Scientist: The binder covers a largely helical patch, with exposed hydrophobic side chains and charged edges, on a DRTGG domain-containing protein from a Lentisphaerota bacterium. The target sequence is: MKIADFIEPLNCKVIHQGRNFEEIEIRHVVASDLMSDVLVVDKDQLMLVTSLPSDQVIRTADIVGIHVILVVNHKTLPESMISLAKEMDITLIQSPLPKFETCVKLGRLMNLS

The starting minibinder, 66 residues long, is: PRLEPFAGLSLPEQEAALLPVHAETIREIVDSEFGHFLSPEARERAFREAVREARLRLRRFFARLQ

Folding the sequences together gives this model.
């Protein structure tokens, strides 16, 4: 699944577009609000789905090698989080939906494509 | 990972320098999430597991550069 494949279907907003936005292929998704659980995921081509609007999400993604983050539940993202995503070249996206509904819709798109 | 601070080092030296930086950040994340509801032993276990995975990711990253 490409990033562009879910933006319109899920009514997402791209807050910051990283350099590899069009080239990223998403094969795995981790949905968690505990960054210590994300830190131990051993998968490539991973998107992080979270409701946590925090710099720690960006710092975790940088360590794990995650380049795309989807923040759910229409959360307002702090400027510090956005600035850090830009610095670390991480695509940062908002979903208007709660975490479960977002994951269900992502799962359907990944199975159909 | 961000390599700019270490650009003057060899690839093995860059790998060795990055792990402590990641471990410091991992310590901060683990402590902030679990500081008052996990035992010290459980927090240390979470920290060690995350550092082990970070070490493996760095080894794979630098192996691809050779």
């Amino acid at each position: 699944m490409k990033i562009a494949d879910f933006i319109e279907p899920l009514n997402c907003k791209v807050i910051h577009q990283g350099r590899n936005f069009e080239e990223i292929e998403i094969r795995h998704v981790v949905a968690s609000d505990l960054m210590s659980d994300v830190l131990v995921v051993d998968k490539d081509q991973l998107m992080l789905v979270t409701s946590l609007p925090s710099d720690q999400v960006i710092r975790t993604a940088d360590i794990v090698g995650i380049h795309v983050i989807l923040v759910v539940n229409h959360k307002t993202l702090p400027e510090s989080m956005i600035s850090l995503a830009k610095e670390m070249d991480i695509t940062l996206i908002q979903s208007p939906l709660p975490k479960f509904e977002t994951c269900v819709k992502l799962g359907r798109l990944m199975n159909l494509s | 990972p961000r390599l700019e601070p270490f650009a003057g080092l060899s690839l093995p030296e860059q790998e060795a320098a990055l792990l402590p930086v990641h471990a410091e950040t991992i310590r901060e994340i683990v402590d902030s999430e679990f500081g008052h509801f996990l035992s010290p032993e459980a927090r240390e276990r979470a920290f060690r597991e995350a550092v082990r995975e970070a070490r493996l990711r760095l080894r794979r990253f630098f192996a691809r550069l050779q």

What holds them together?

Colleague: The structures and all effects on binding are computed predictions, not measurements. Two binder helices lie across the target's M35, L39, V40 and I63, with salt bridges to its D42, R59 and E87.

Scientist: Would swapping the starting design for the S32A, E53F variant improve our hit?

Colleague: Yes, a predicted improvement, and it becomes the current lead. On the second helix, E53 sits near the target's D42, a like charge, whereas F53 packs against both V40 and D42. On the first, A32 gives up a hydrogen bond to target Q56. Relieving the repulsion may help, though the substitutions come together.

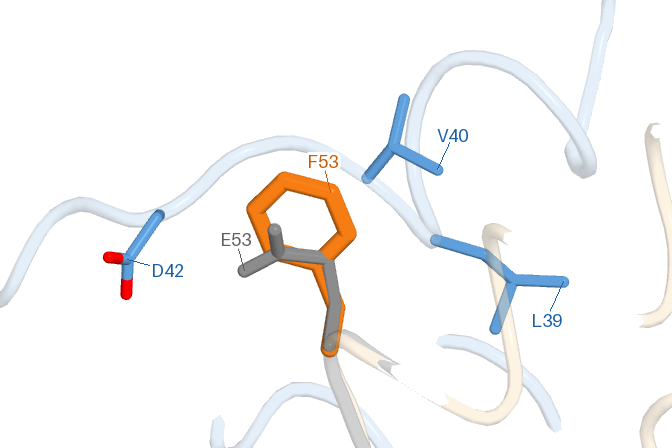
E53F beside target L39, V40 and D42, with the old side chain gray, the new one orange and target residues blue. Dashes in these pictures mark polar contacts in a single prediction; the text follows the consensus of the predictions, so the two can differ.

Scientist: How would binding shift if the binder took on E33H and R57V?

Colleague: It would likely weaken sharply, and no reliable pose emerges. In the current lead, E33 hydrogen-bonds to the target's S36 side chain and M35 and S36 backbone, while R57 bonds to its L39 and V41 backbone. Either loss could matter.

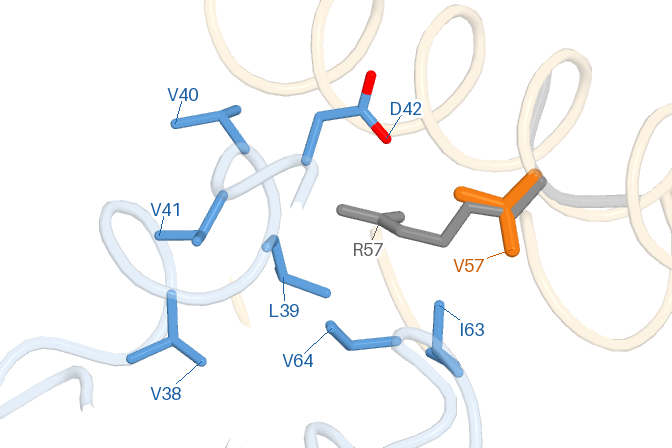
R57V overlaid on the earlier pose, near target L39, V41 and V64.

Scientist: What is the expected affinity change for F53V with L56Q?

Colleague: A predicted decrease. V53 still meets target V40 and D42, and Q56 grazes D42 where the binder's leucine had no steady contact. Valine may cover less surface and suit a helix less well, but the glutamine could also be responsible.

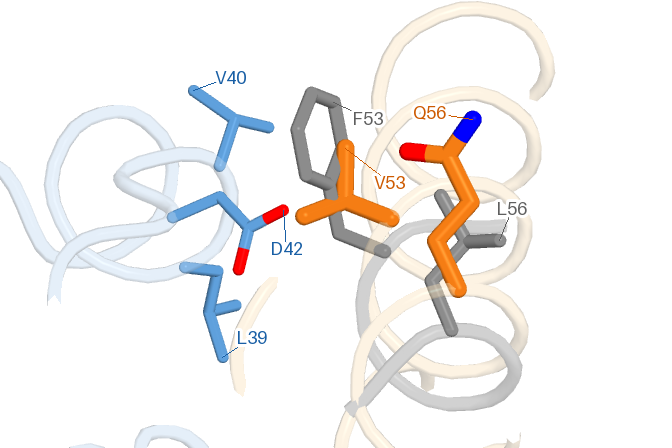
F53V and L56Q beside target L39, V40 and D42.

Scientist: What is the net effect on binding of P40A?

Colleague: No net effect is predicted, so the current lead stands. Neither residue at this second-helix position keeps contact with the target.

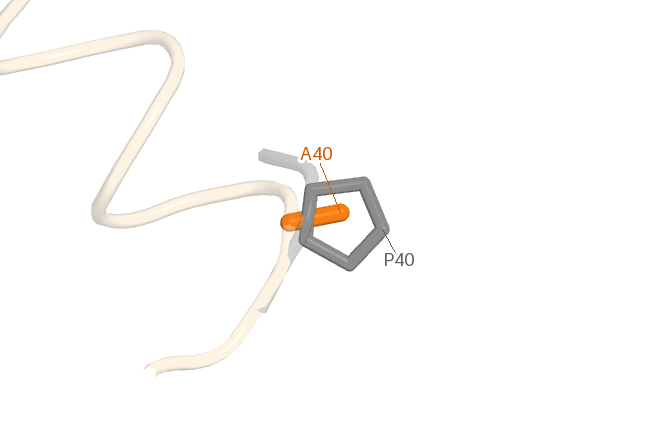
P40A, with no target residue close enough to draw.

Scientist: What would you expect I29R with R60Q to do to binding strength?

Colleague: Probably weaken it greatly, and the pose becomes uncertain. I29 rests on target L39 and T60, an awkward place for a long, charged side chain. Glutamine also cannot keep R60's salt bridge to target D42, so the cause is not isolated.

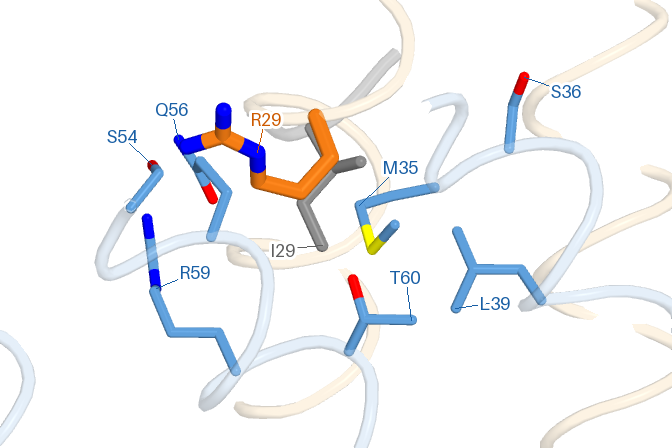
I29R overlaid on the earlier pose, near target M35, L39 and T60.

Scientist: Would the A32Y, E33M variant improve on the current lead?

Colleague: No, a predicted setback. Y32 packs against target Q56, M33 against L34, M35 and L52, and binder E28 gains packing on target R59. However, E33's hydrogen bonds disappear, and the extra packing may not repay them.

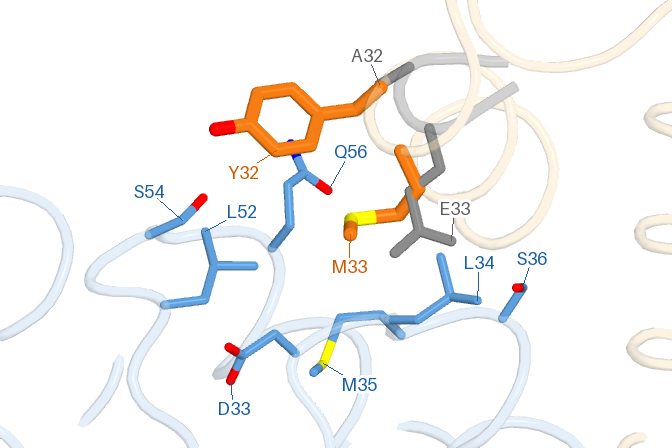
A32Y and E33M near target L34, M35, L52 and Q56.

Scientist: How would binding shift with I29L and E33L?

Colleague: It would likely fall steeply, with no dependable pose. Leucine cannot make E33's hydrogen bonds. At 29 it stays hydrophobic but branches differently, which might disturb the fit against target L39 and T60.

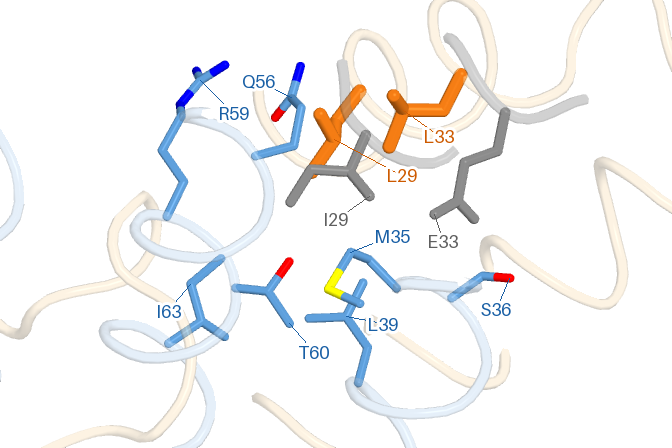
I29L and E33L overlaid on the earlier pose, near target M35, S36, L39 and T60.

Scientist: What affinity change is expected for E28K with E49D?

Colleague: None to speak of in the prediction, so neither is kept. K28 loses the salt bridge to target R59, while D49, like the glutamate, only brushes target V40. That bridge appears dispensable.

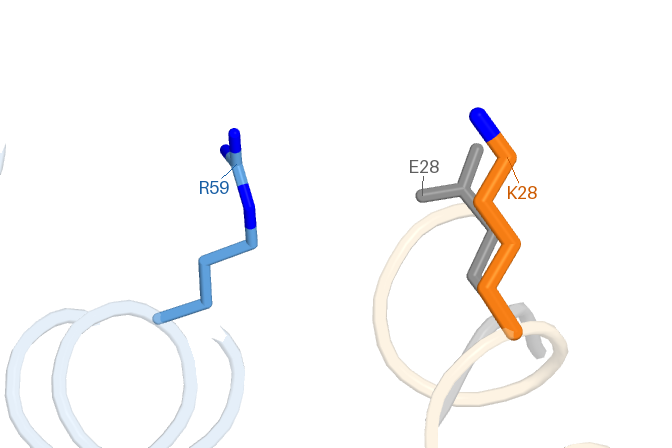
E28K beside target R59.

Scientist: What is the net effect of altering the current lead with A32E?

Colleague: No net effect is predicted, and alanine stays. E32 packs against and hydrogen-bonds to target Q56, which alanine hardly reaches, but binder E33 loses its packing on target M35. A bond to Q56 seems to buy little.

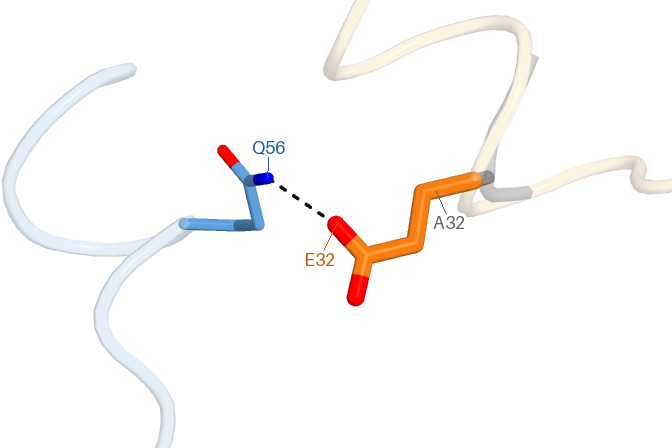
A32E beside target Q56.

Scientist: What would you expect R2H to do to binding?

Colleague: Probably strengthen it, and this becomes the current lead. In the binder's opening loop, R2 leans on target M88. H2 packs against both E87 and M88 and adds a backbone hydrogen bond to D62, though binder I29 slips off target T60. The compact ring may let the loop settle closer.

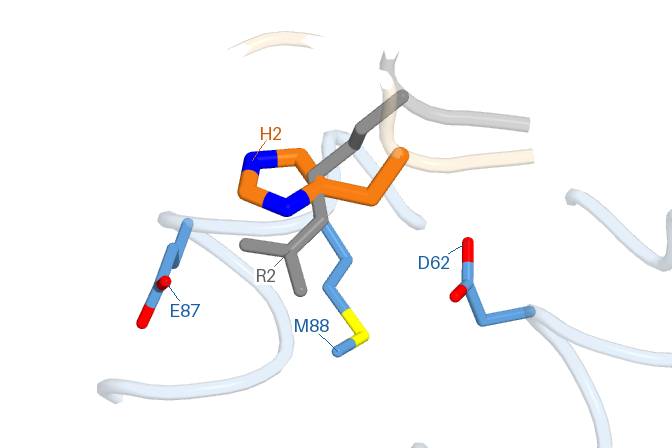
R2H near target D62, E87 and M88.

Scientist: Would swapping in F34R improve our hit?

Colleague: Yes, a predicted improvement, and it is carried forward. On the first helix, F34 only packs against target S36. Arginine keeps that packing, hydrogen-bonds to S36 and forms a salt bridge with target D37, so it plausibly suits this polar edge better.

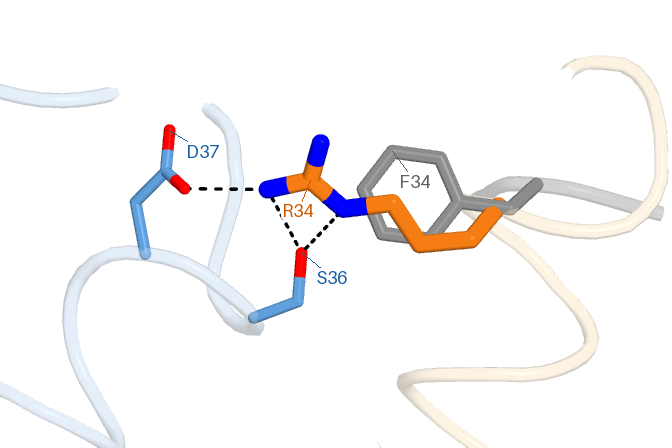
F34R beside target S36 and D37.

Scientist: How would binding shift if the binder took on P5Q?

Colleague: It would likely weaken. Neither residue holds onto the target, but binder H2 loses its bond to target D62 and its packing on E87, despite a new salt bridge from binder R64 to target D44. Proline's rigidity may keep the loop in position.

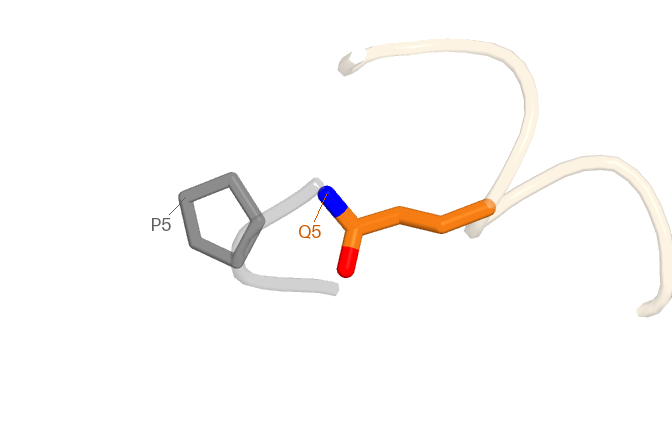
P5Q with the old binder laid onto the new pose and no target residue close enough to draw.

Scientist: What is the expected affinity change for E33V with R34H?

Colleague: A large predicted decrease. V33 retains only packing on target L34, with no hydrogen bonds. H34 still bonds to target S36 and adds contact with L34, but drops the D37 salt bridge. Both polar losses could contribute.

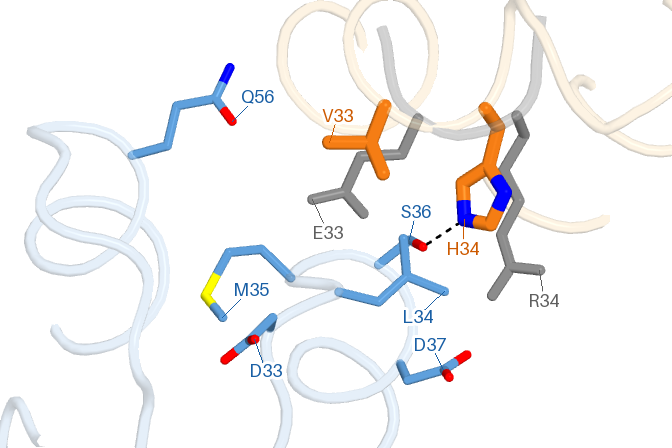
E33V and R34H near target L34, M35, S36 and D37.

Scientist: What is the net effect of I29D with A50V?

Colleague: A large net loss in predicted binding. D29 hydrogen-bonds to target Q56 and T60, but puts a charge against hydrophobic M35 and L39, which is probably costly. V50 adds target V40 to alanine's L39 contact, while binder I26 loses target I63 and H2 loses E87.

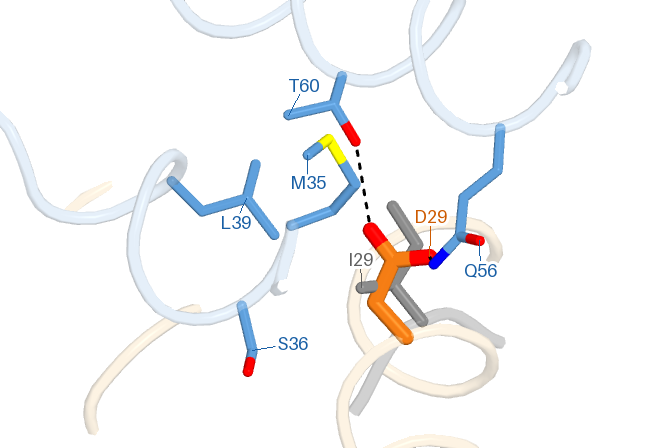
I29D among target M35, S36, L39, Q56 and T60.

Scientist: What would you expect from A50L alone?

Colleague: Probably no change in binding, so alanine stays. L50 reaches target S36 as well as L39, but binder I26, I29 and E33 lose packing on target I63, L39 and M35, respectively. The bulk seems to trade one contact for another.

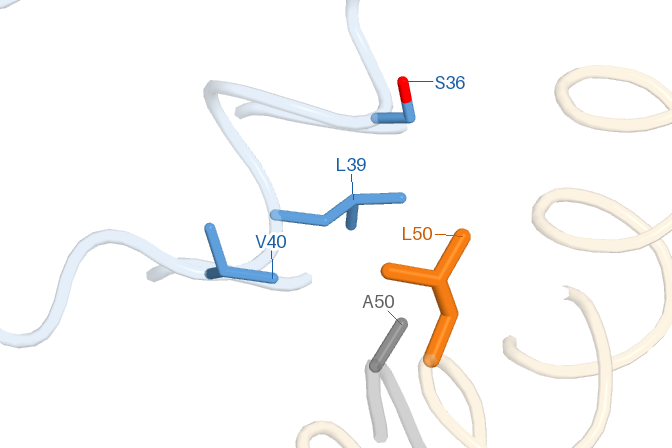
A50L near target S36, L39 and V40.

Scientist: Would the R60Y variant improve on the current lead?

Colleague: No, a predicted setback. Tyrosine gives up the salt bridge to target D42 and only skims D44. Binder F61 gains target V64 and G65, while H2 loses E87 and I26 loses I63. The ring may shift how the binder sits.

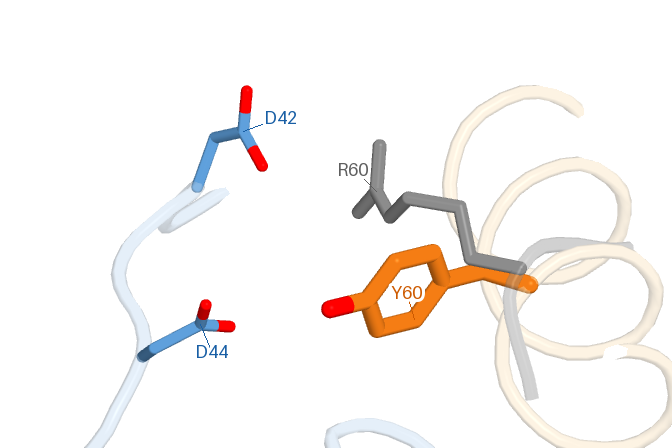
R60Y near target D42 and D44.

Scientist: How would binding shift with L38P and F47Y?

Colleague: It would probably strengthen, making this the current lead. Neither position, 38 in the connecting loop or 47 in the second helix, steadily touches the target before or after. Binder H36 gains packing on target L34, while R34 loses its hydrogen bond to target S36, and I29 and E33 shed some packing. These contacts do not explain the gain.

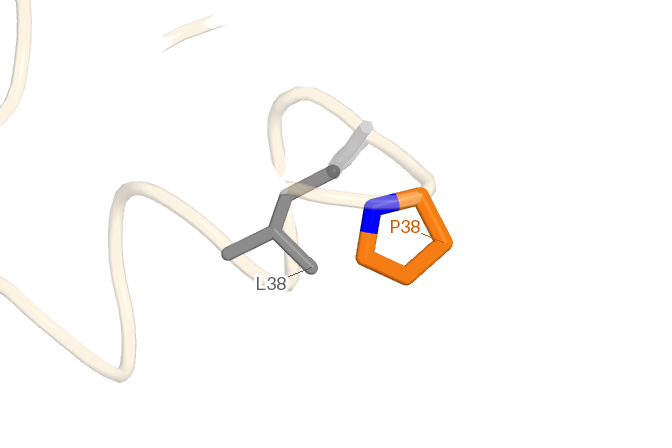
L38P, with no target residue close enough to draw.

Scientist: What affinity change is expected for P1F?

Colleague: None to speak of is predicted, and proline stays. Phenylalanine packs against target I63, where proline just grazes D62, but contact from a chain end may be too mobile to count.

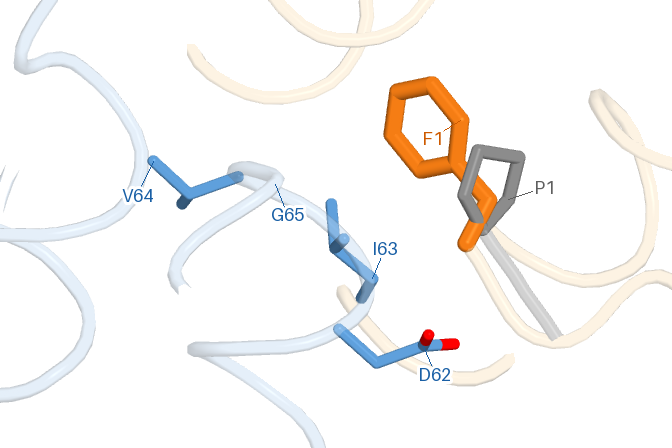
P1F near target D62, I63, V64 and G65.

Scientist: What is the net effect of R60A?

Colleague: No net effect is predicted, so arginine stays. Alanine loses the salt bridge to target D42 and makes no lasting contact. That suggests the tyrosine's setback came from its ring, and points toward I29R in the earlier pair with R60Q.

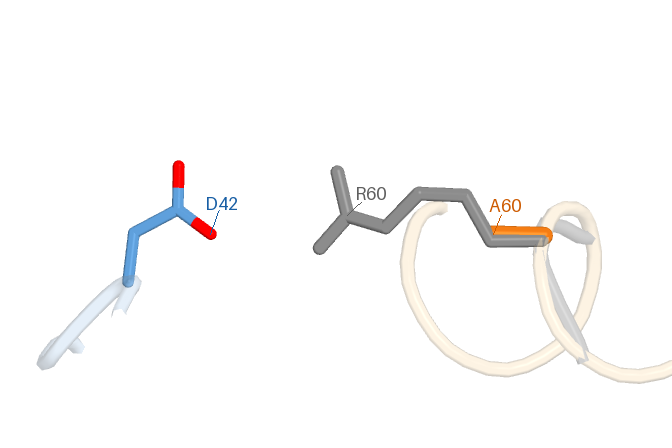
R60A beside target D42.

Scientist: Which design comes out best overall?

Colleague: The one carrying R2H, S32A, F34R, L38P, F47Y and E53F. It is predicted to bind far better than the start, with a confidently modelled interface. Its sequence is: PHLEPFAGLSLPEQEAALLPVHAETIREIVDAERGHFPSPEARERAYREAVRFARLRLRRFFARLQ

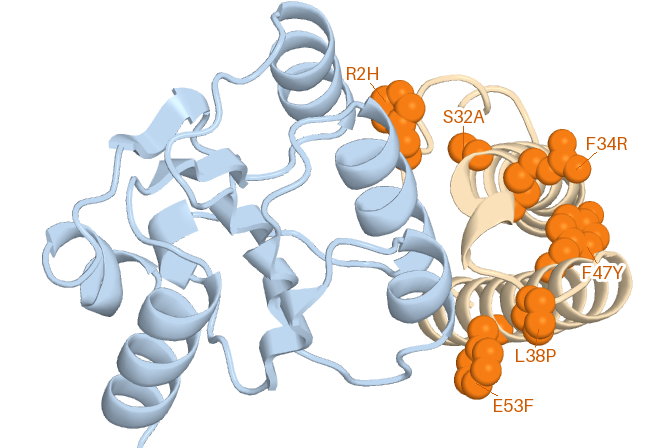
The final complex, with the target pale blue, the binder pale orange and side chains that differ from the start as orange spheres.

Scientist: So what does this target want from a binder?

Colleague: The predictions favor hydrophobic cover for its M35, L39 and I63, supplied by binder I26 and I29, and an uncharged ring at 53 over its V40 and D42. They favor glutamate at 33 and arginine at 57, which hydrogen-bond to the target's backbone. Every design replacing I29, E33 or R57 fares worse, although each carries a second substitution.

At the edges, they favor histidine at 2, supported by proline at 5, and arginine over phenylalanine at 34, though that arginine's contacts do not persist in the final model. The salt bridges from binder 28 and 60 look optional, and more bulk at 1 or 50 brings no predicted gain. They argue against charge at 29, hydrophobic replacements at 33, tyrosine at 60 and an acid at 53 beside the target's D42.